# Designing an antibody Fv against a DUF3368 protein

The target is a DUF3368 domain-containing protein from Gammaproteobacteria: MKVFCNTTPFIALSIVNQLALLPTLFGKIYAVDAVAEECAHGGPVSVPALGTLEWVEIIKSEPCESLILLELDKGEKHTLDMAHRMSADQVIIDEKLERDLGEYLGLNITGTLGILLKAK

The starting Fv, with its heavy chain (HC) and light chain (LC) each numbered sequentially: VH: EVQLVESGGGLVQPGGSLRLSCAASGFTFSGNAMHWVRQAPGKGLEWVGAIWIAKGYTNYADSVKGRFTISADTSKNTAYLQMNSLRAEDTAVYYCARDQVPYGSDFFHYWGQGTLVTVSS VL: DIQMTQSPSSLSASVGDRVTITCRASQVVYNELAWYQQKPGKAPKLLIYAASKLQSGVPSRFSGSGSGTDFTLTISSLQPEDFATYYCQQALSKPWTFGQGTKVEIK

Modelled complex:
């Protein structure tokens, strides 16, 4: 099973001290290099360095030539592009435009709220 | 220590049925996938299918879809492979295998010893 | 399906030799590749996962390299216990597929 996670769900789950739900529900989580950078540089919120988490696989993005992803920021664009290229079973995304484009690409999308509900 | 023990192999006629068991110990059974991999005599390895135990999600190789069913009983820490409509090409040693807990992957860190299934008239 | 092609199908080598086995995927699999060792009558044993990560308990003479479509397993100094068949396996997409195997024989 391949599961990708974007920056916002990492931050949101860290804020509520529920980051451990990700490995509990999915095992290994894939994050693109841009997402790992955003988590490392994101303000005062304490997200663990993703490279220190044994259940996170950080992957290097490939150049993305997709025109339909052009409007997304770097982390969002590469998350969807790599999830599509790697035949991901699930993608964890909170941002509305990114979710809509993920569904257009045929990806299975869930958000932070969906994860919290599954844990119940 | 992690242990996987297959059982239920034997001789069966074409068109027959057989159920294999994979008894697991030494890890959180429901937290991971359990895979079945087979090896025909003198041949290479072929993935058969898997169950992601917590969700009950299953997936199968095309060669066995509709004939084989994978299930799990978490109270017994056991996965099952129900094989129906058996064919001569299903003759193989059947292994159960799984990834390294708790962090699931599609790499087979642990294997059982295998159980032989022979499909012959 | 992603096809995995190993080379060579068999080889003979002496103790102490450096041995290399290659695996080619029919499409890009990134780093989603494993190497297994199988001795006669035994189950496969994981050696290398994620293309280059050494499994716990595996001797350091084993190493994996490559990414994308071309991968190599290296045994830096062949030992008598390394007589076995070696398989690569891709883990990018279902169904997970194995190479046809490489039999390593000790001269």
């Amino acid at each position: 099973m391949k599961v990708f996670c974007n920056t916002t769900p990492f931050i949101a789950l860290s804020i509520v001290n529920q980051l451990a739900l990700l490995p509990t529900l999915f095992g290994k989580i894939y994050a693109v290099d841009a997402v790992a950078e955003e988590c490392a540089h994101g303000g005062p919120v304490s997200v663990p360095a993703l490279g220190t988490l044994e259940w996170v696989e950080i992957i290097k993005s490939e150049p993305c030539e997709s025109l339909i992803l052009l409007e997304l920021d770097k982390g969002e664009k590469h998350t969807l592009d790599m999830a599509h290229r790697m035949s991901a079973d699930q993608v964890i995304i909170d941002e509305k435009l990114e979710r809509d484009l993920g569904e257009y690409l045929g990806l299975n999308i869930t958000g932070t709220l969906g994860i919290l509900l599954k844990a119940k | 220590e992690v242990q996987l023990v297959e059982s239920g192999g034997g001789l069966v006629q074409p068109g027959g049925s057989l159920r294999l068991s994979c008894a697991a110990s030494g890890f959180t059974f429901s937290g991971n996938a359990m895979h079945w991999v087979r090896q025909a005599p003198g041949k290479g390895l072929e993935w058969v299918g898997a169950i992601w135990i917590a969700k009950g999600y299953t997936n199968y190789a095309d060669s066995v879809k509709g004939r084989f069913t994978i299930s799990a009983d978490t109270s017994k820490n056991t996965a099952y492979l129900q094989m129906n409509s058996l064919r001569a090409e299903d003759t193989a040693v059947y292994y159960c295998a799984r990834d390294q807990v708790p962090y699931g992957s599609d790499f087979f860190h642990y294997w059982g010893q295998g159980t032989l299934v022979t499909v012959s008239s | 399906d992603i096809q995995m092609t190993q080379s060579p199908s068999s080889l003979s080598a002496s103790v102490g030799d450096r041995v290399t086995i290659t695996c080619r995927a029919s499409q890009v699999v990134y780093n989603e590749l494993a190497w297994y060792q199988q001795k006669p009558g035994k189950a496969p044993k994981l050696l290398i996962y994620a293309a280059s990560k050494l499994q716990s308990g595996v001797p350091s003479r084993f190493s994996g390299s490559g990414s994308g479509t071309d991968f190599t397993l290296t045994i830096s100094s062949l030992q008598p216990e390394d007589f076995a068949t070696y398989y690569c396996q891709q883990a990018l997409s279902k169904p997970w597929t194995f190479g046809q195997g490489t039999k390593v024989e000790i001269k």

All structures and binding changes here are computational predictions, unconfirmed by measurement.

## CDR-H2 and CDR-L1

What happens when HC W52V shrinks a CDR-H2 tryptophan to valine? The variant underperforms the starting design in silico. Neither can be placed reliably on the target, so contacts offer no explanation.

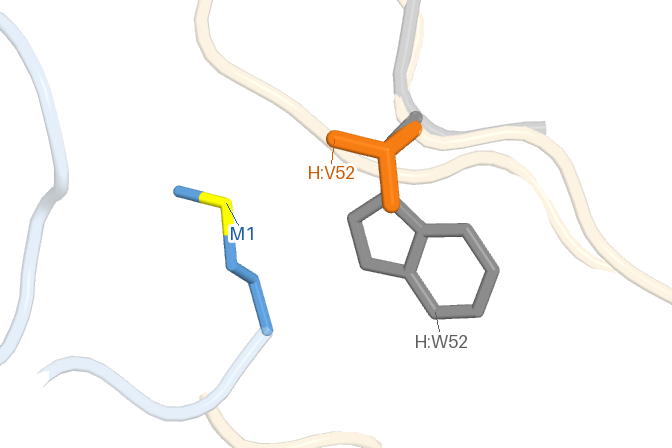
HC W52V near target Met1, with the old binder laid onto the new pose, the old side chain gray, the new one orange and target residues blue. In every panel, a dashed line is a polar contact in that particular model; some don't hold up in repeat predictions, and the text doesn't count them.

Does LC Y30D, an acid in place of a CDR-L1 tyrosine, help? Predicted affinity is lower. The binding position remains uncertain, leaving the cause open.

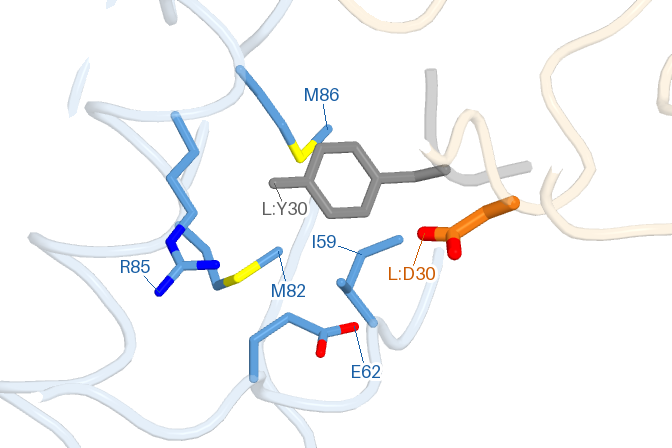
LC Y30D with target Ile59, Glu62, Met82, Arg85 and Met86.

## CDR-H3 and its neighbours

What does removing a CDR-H3 side chain with HC Q100G do? The predicted effect is positive, and this variant becomes the parent. The Fv now has a credible pose, though Gly100 makes no lasting contact with the target. Glycine may let the loop adopt a shape that glutamine hinders.

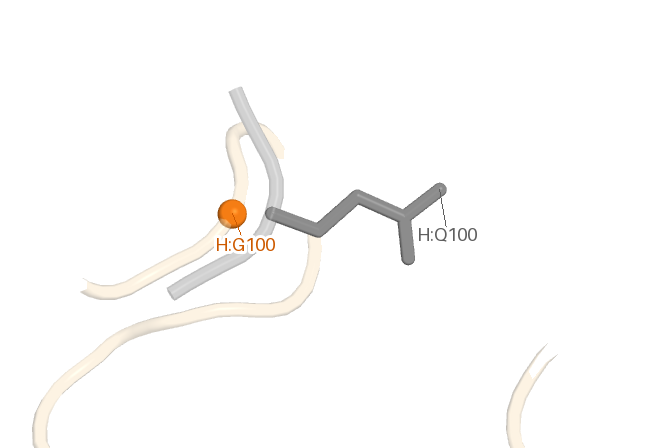
HC Q100G, with no target residue close enough to draw.

Is there room for the extra hydroxyl of HC F107Y? The variant underperforms badly in silico. HC Phe107 only grazes target Lys28, yet with tyrosine the pose becomes unreliable. The ring may support the loop in a space unsuited to a polar group.

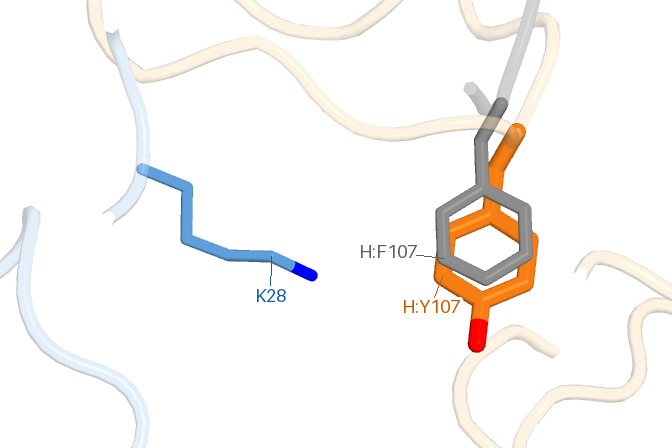
HC F107Y with target Lys28.

Can glycine stand in for the adjacent aspartate, as in HC D106G? Predicted affinity is much lower. HC Asp106 forms a salt bridge with target Lys2 and a hydrogen bond to the backbone of target Met1. Glycine has no side chain for either, and the model no longer docks convincingly, suggesting that this acid is an anchor.

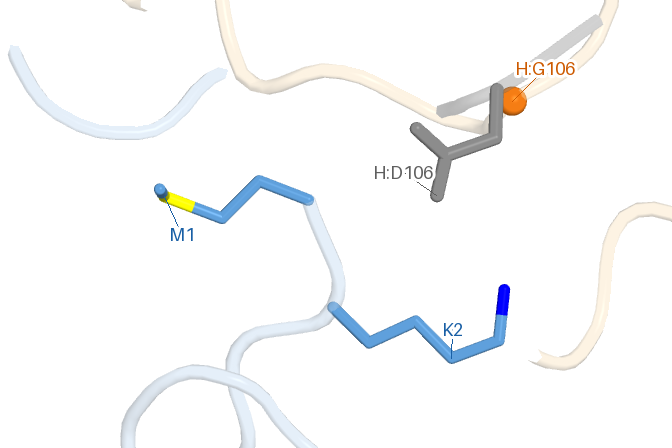
HC D106G with target Met1 and Lys2, the variant laid onto the earlier design's pose.

How does an aromatic ring fare in HC P102F? It is predicted to be harmless but no improvement, so proline stays. Both residues lie against target Glu54 and Trp55. Phenylalanine also reaches target Pro23, and HC Val101 gains a backbone hydrogen bond with target Lys28, without any net benefit.

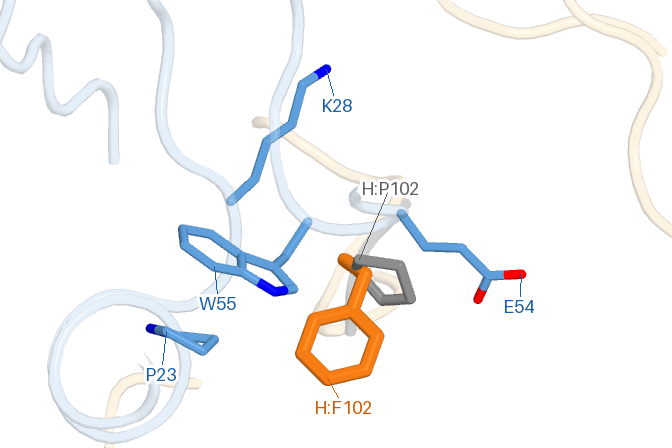
HC P102F with target Pro23, Lys28, Glu54 and Trp55.

Back in CDR-H2, can the flexible methionine of HC W52M replace tryptophan? The mutation is predicted to be harmful. The parent's Trp52 rests against target Met1, while the variant has no dependable pose. A slender chain probably cannot replace the broad face of the ring.

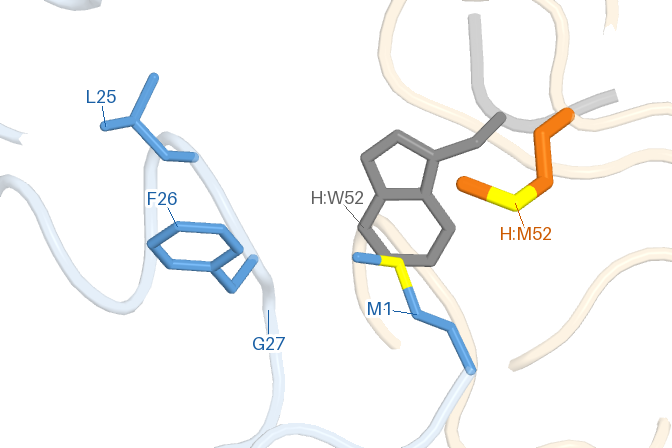
HC W52M with target Met1, Leu25, Phe26 and Gly27.

## The light-chain loops and the target's N-terminus

What comes of stiffening CDR-L3 with LC S93P? It outperforms the parent in silico and is carried forward. Proline, like serine, merely brushes target Ser87, but its surroundings shift. LC Tyr30 gains a hydrogen bond to target Glu62, and LC Leu92 meets target Lys2. Meanwhile, LC Glu32 leaves target Tyr30 and Met86 and approaches the like-charged target Glu57, which loses its salt bridge with LC Lys53. Proline may hold the loop in a shape that makes this trade worthwhile.

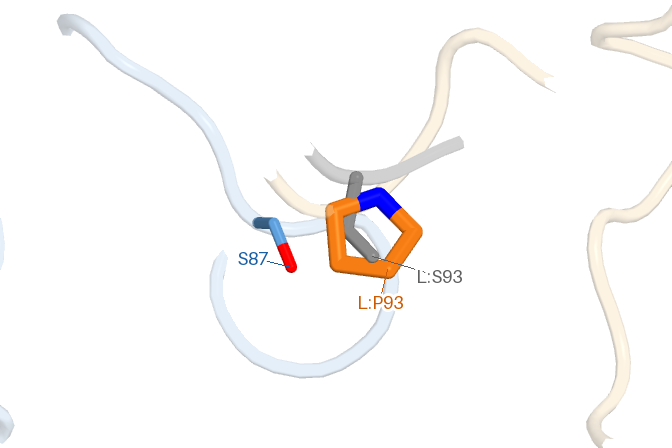
LC S93P with target Ser87.

Is a hydrophobic side chain enough in CDR-L1, as with LC Y30M? Predicted affinity falls. Methionine still lies against target Met82 and Met86, but loses tyrosine's packing and hydrogen bond with target Glu62. HC Lys55 picks up a contact with target Phe26, apparently too little to compensate. Tyrosine seems to suit this mixed patch by offering both a ring and a hydroxyl.

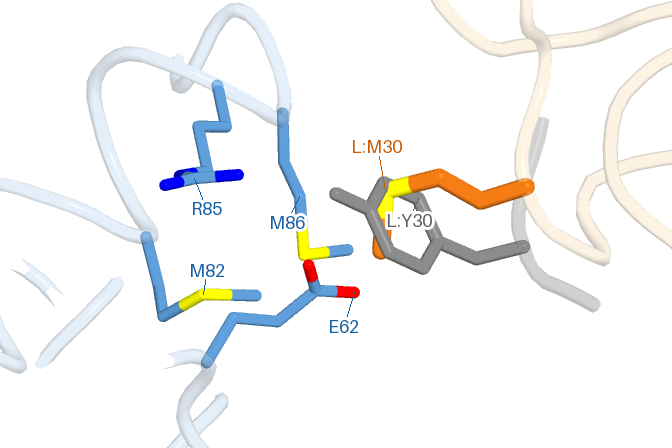
LC Y30M with target Glu62, Met82, Arg85 and Met86.

What about the branched isoleucine of HC W52I? The predicted effect is strongly negative. The ring that covers target Met1 is gone, and the pose is again doubtful. Together with valine and methionine, this suggests that hydrophobicity alone is not enough here.

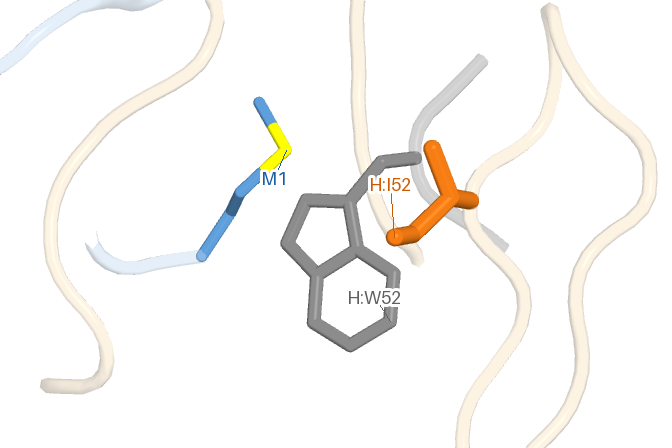
HC W52I with target Met1.

Does the added methyl group of HC S105T matter? Predicted affinity is essentially unchanged, and serine is kept. Threonine gives up serine's hydrogen bond to the backbone of target Lys28, and LC Asn31 loses one to target Glu57, while HC Tyr103 gains contact with target Pro23. Neither bond appears essential.

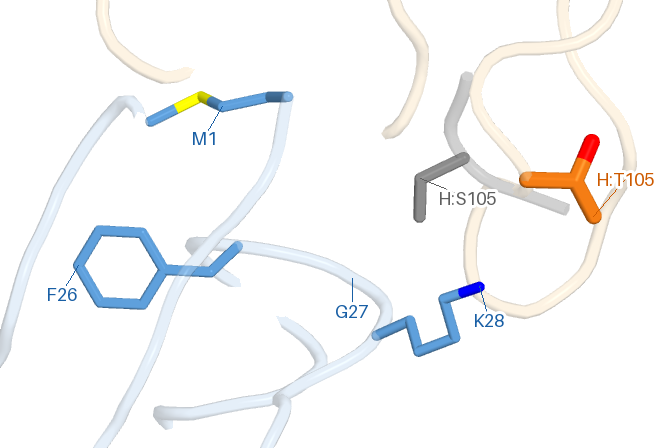
HC S105T with target Met1, Phe26, Gly27 and Lys28.

How does a polar side chain do in CDR-L3, with LC L92N? It underperforms in silico. Asparagine touches target Lys2 and Met86 just as leucine does, but an amide is probably a poorer partner for their nonpolar portions. Part of the earlier shift also reverses: LC Glu32 returns to target Tyr30 and moves away from target Glu57, LC Lys53 regains its salt bridge, and LC Tyr30 loses its hydrogen bond to target Glu62.

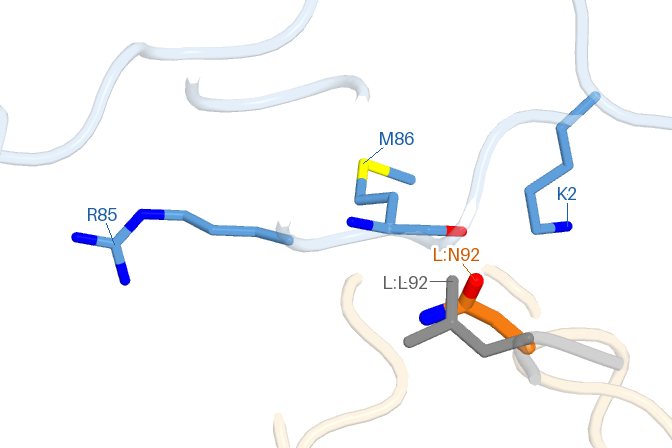
LC L92N with target Lys2, Arg85 and Met86.

What if the CDR-H3 acid is lengthened by HC D106E? This is predicted to be harmful. Glutamate keeps aspartate's interactions with target Met1 and Lys2, and adds packing on Lys2 and a hydrogen bond to its backbone. HC Tyr103 also reaches target Pro23. These contacts do not explain the decline, though ordering a longer, more flexible side chain may carry a cost.

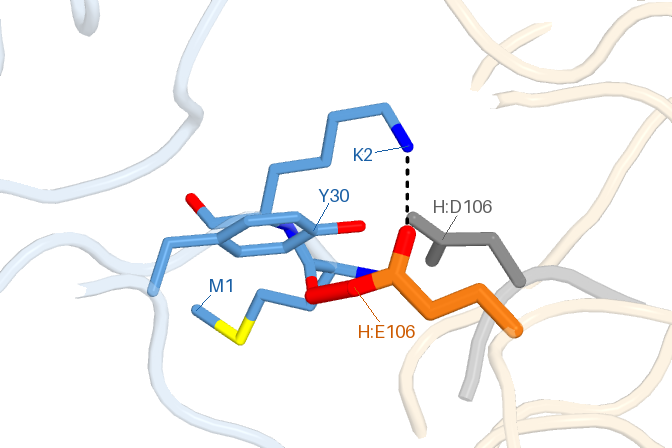
HC D106E with target Met1, Lys2 and Tyr30.

## The heavy-chain loop tips

What follows when HC Y103Q trades a ring for an amide? Predicted affinity is higher, making this the new parent. Tyrosine leans on target Glu54, whereas glutamine only skims Glu54 and Lys28. Other residues settle in: HC Pro102 against target Glu54, HC Ser105 against target Lys28, and HC Lys55 against target Phe26. Shedding the ring may let the heavy chain sit more snugly.

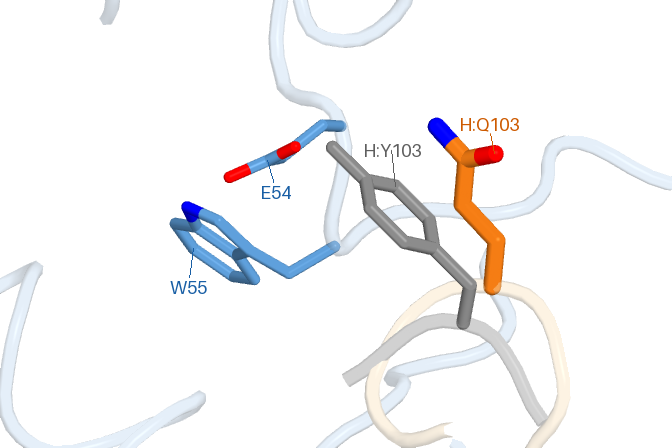
HC Y103Q with target Glu54 and Trp55.

And how does a large aromatic in CDR-H2, HC K55W, compare? It is predicted to be helpful and is kept. Lysine touches only target Met1 and Phe26. Tryptophan retains both and extends to target Leu25, Gln90, Thr110, Ile115 and Lys118, hydrogen bonding to Gln90 and, through its backbone, to Lys118. HC Gly31 also gains a backbone hydrogen bond with target Thr24. This largely hydrophobic patch probably suits a broad ring better than a charged chain.

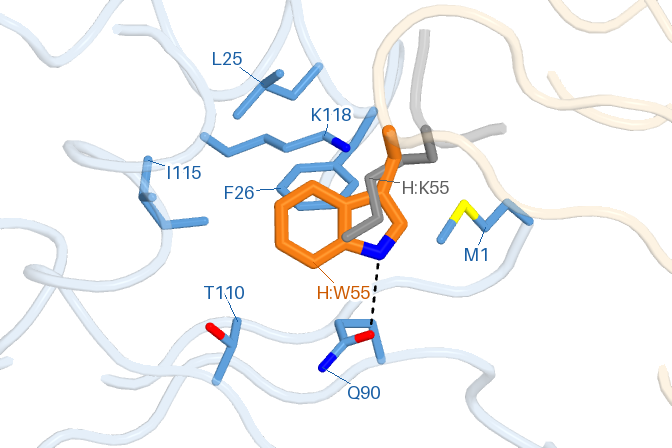
HC K55W with target Met1, Leu25, Phe26, Gln90, Thr110, Ile115 and Lys118.

## What the target wants

The best design combines HC K55W, Q100G and Y103Q with LC S93P, and far outperforms the start in silico, with a confidently modelled interface: VH: EVQLVESGGGLVQPGGSLRLSCAASGFTFSGNAMHWVRQAPGKGLEWVGAIWIAWGYTNYADSVKGRFTISADTSKNTAYLQMNSLRAEDTAVYYCARDGVPQGSDFFHYWGQGTLVTVSS VL: DIQMTQSPSSLSASVGDRVTITCRASQVVYNELAWYQQKPGKAPKLLIYAASKLQSGVPSRFSGSGSGTDFTLTISSLQPEDFATYYCQQALPKPWTFGQGTKVEIK

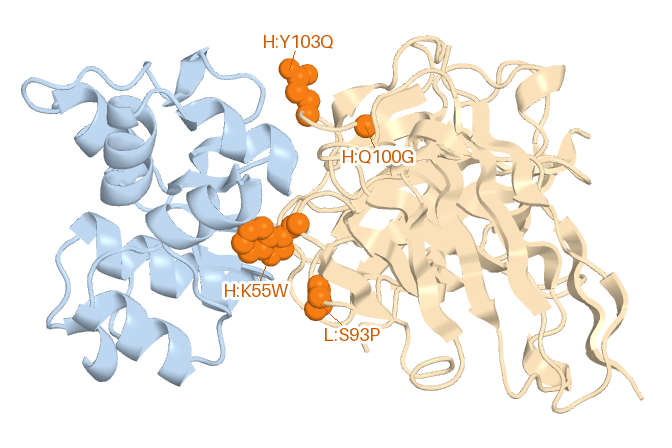
The whole final complex, with the target pale blue, the binder pale orange and side chains that differ from the start as orange spheres.

The predictions favor a binder that surrounds the target's N-terminus. That means tryptophan at HC 52 over target Met1, another at HC 55 on the patch around target Leu25, Phe26 and Ile115, and a short acid at HC 106 for target Lys2. In the final model, LC Glu32 also pairs with Lys2, while HC Tyr57 and LC Lys94 engage target Asp89, though no variant tests these.

On the light chain, the predictions favor tyrosine at 30 to span target Glu62, Met82 and Met86, and nonpolar leucine at 92 against Met86. Residues that hardly touch the target matter too, with glycine preferred at HC 100, glutamine at HC 103 and proline at LC 93. HC 102 and 105 tolerate some change.

The models advise against aliphatic replacements for HC Trp52, removing or lengthening HC Asp106, adding a hydroxyl to HC Phe107, replacing LC Tyr30, and making LC 92 polar.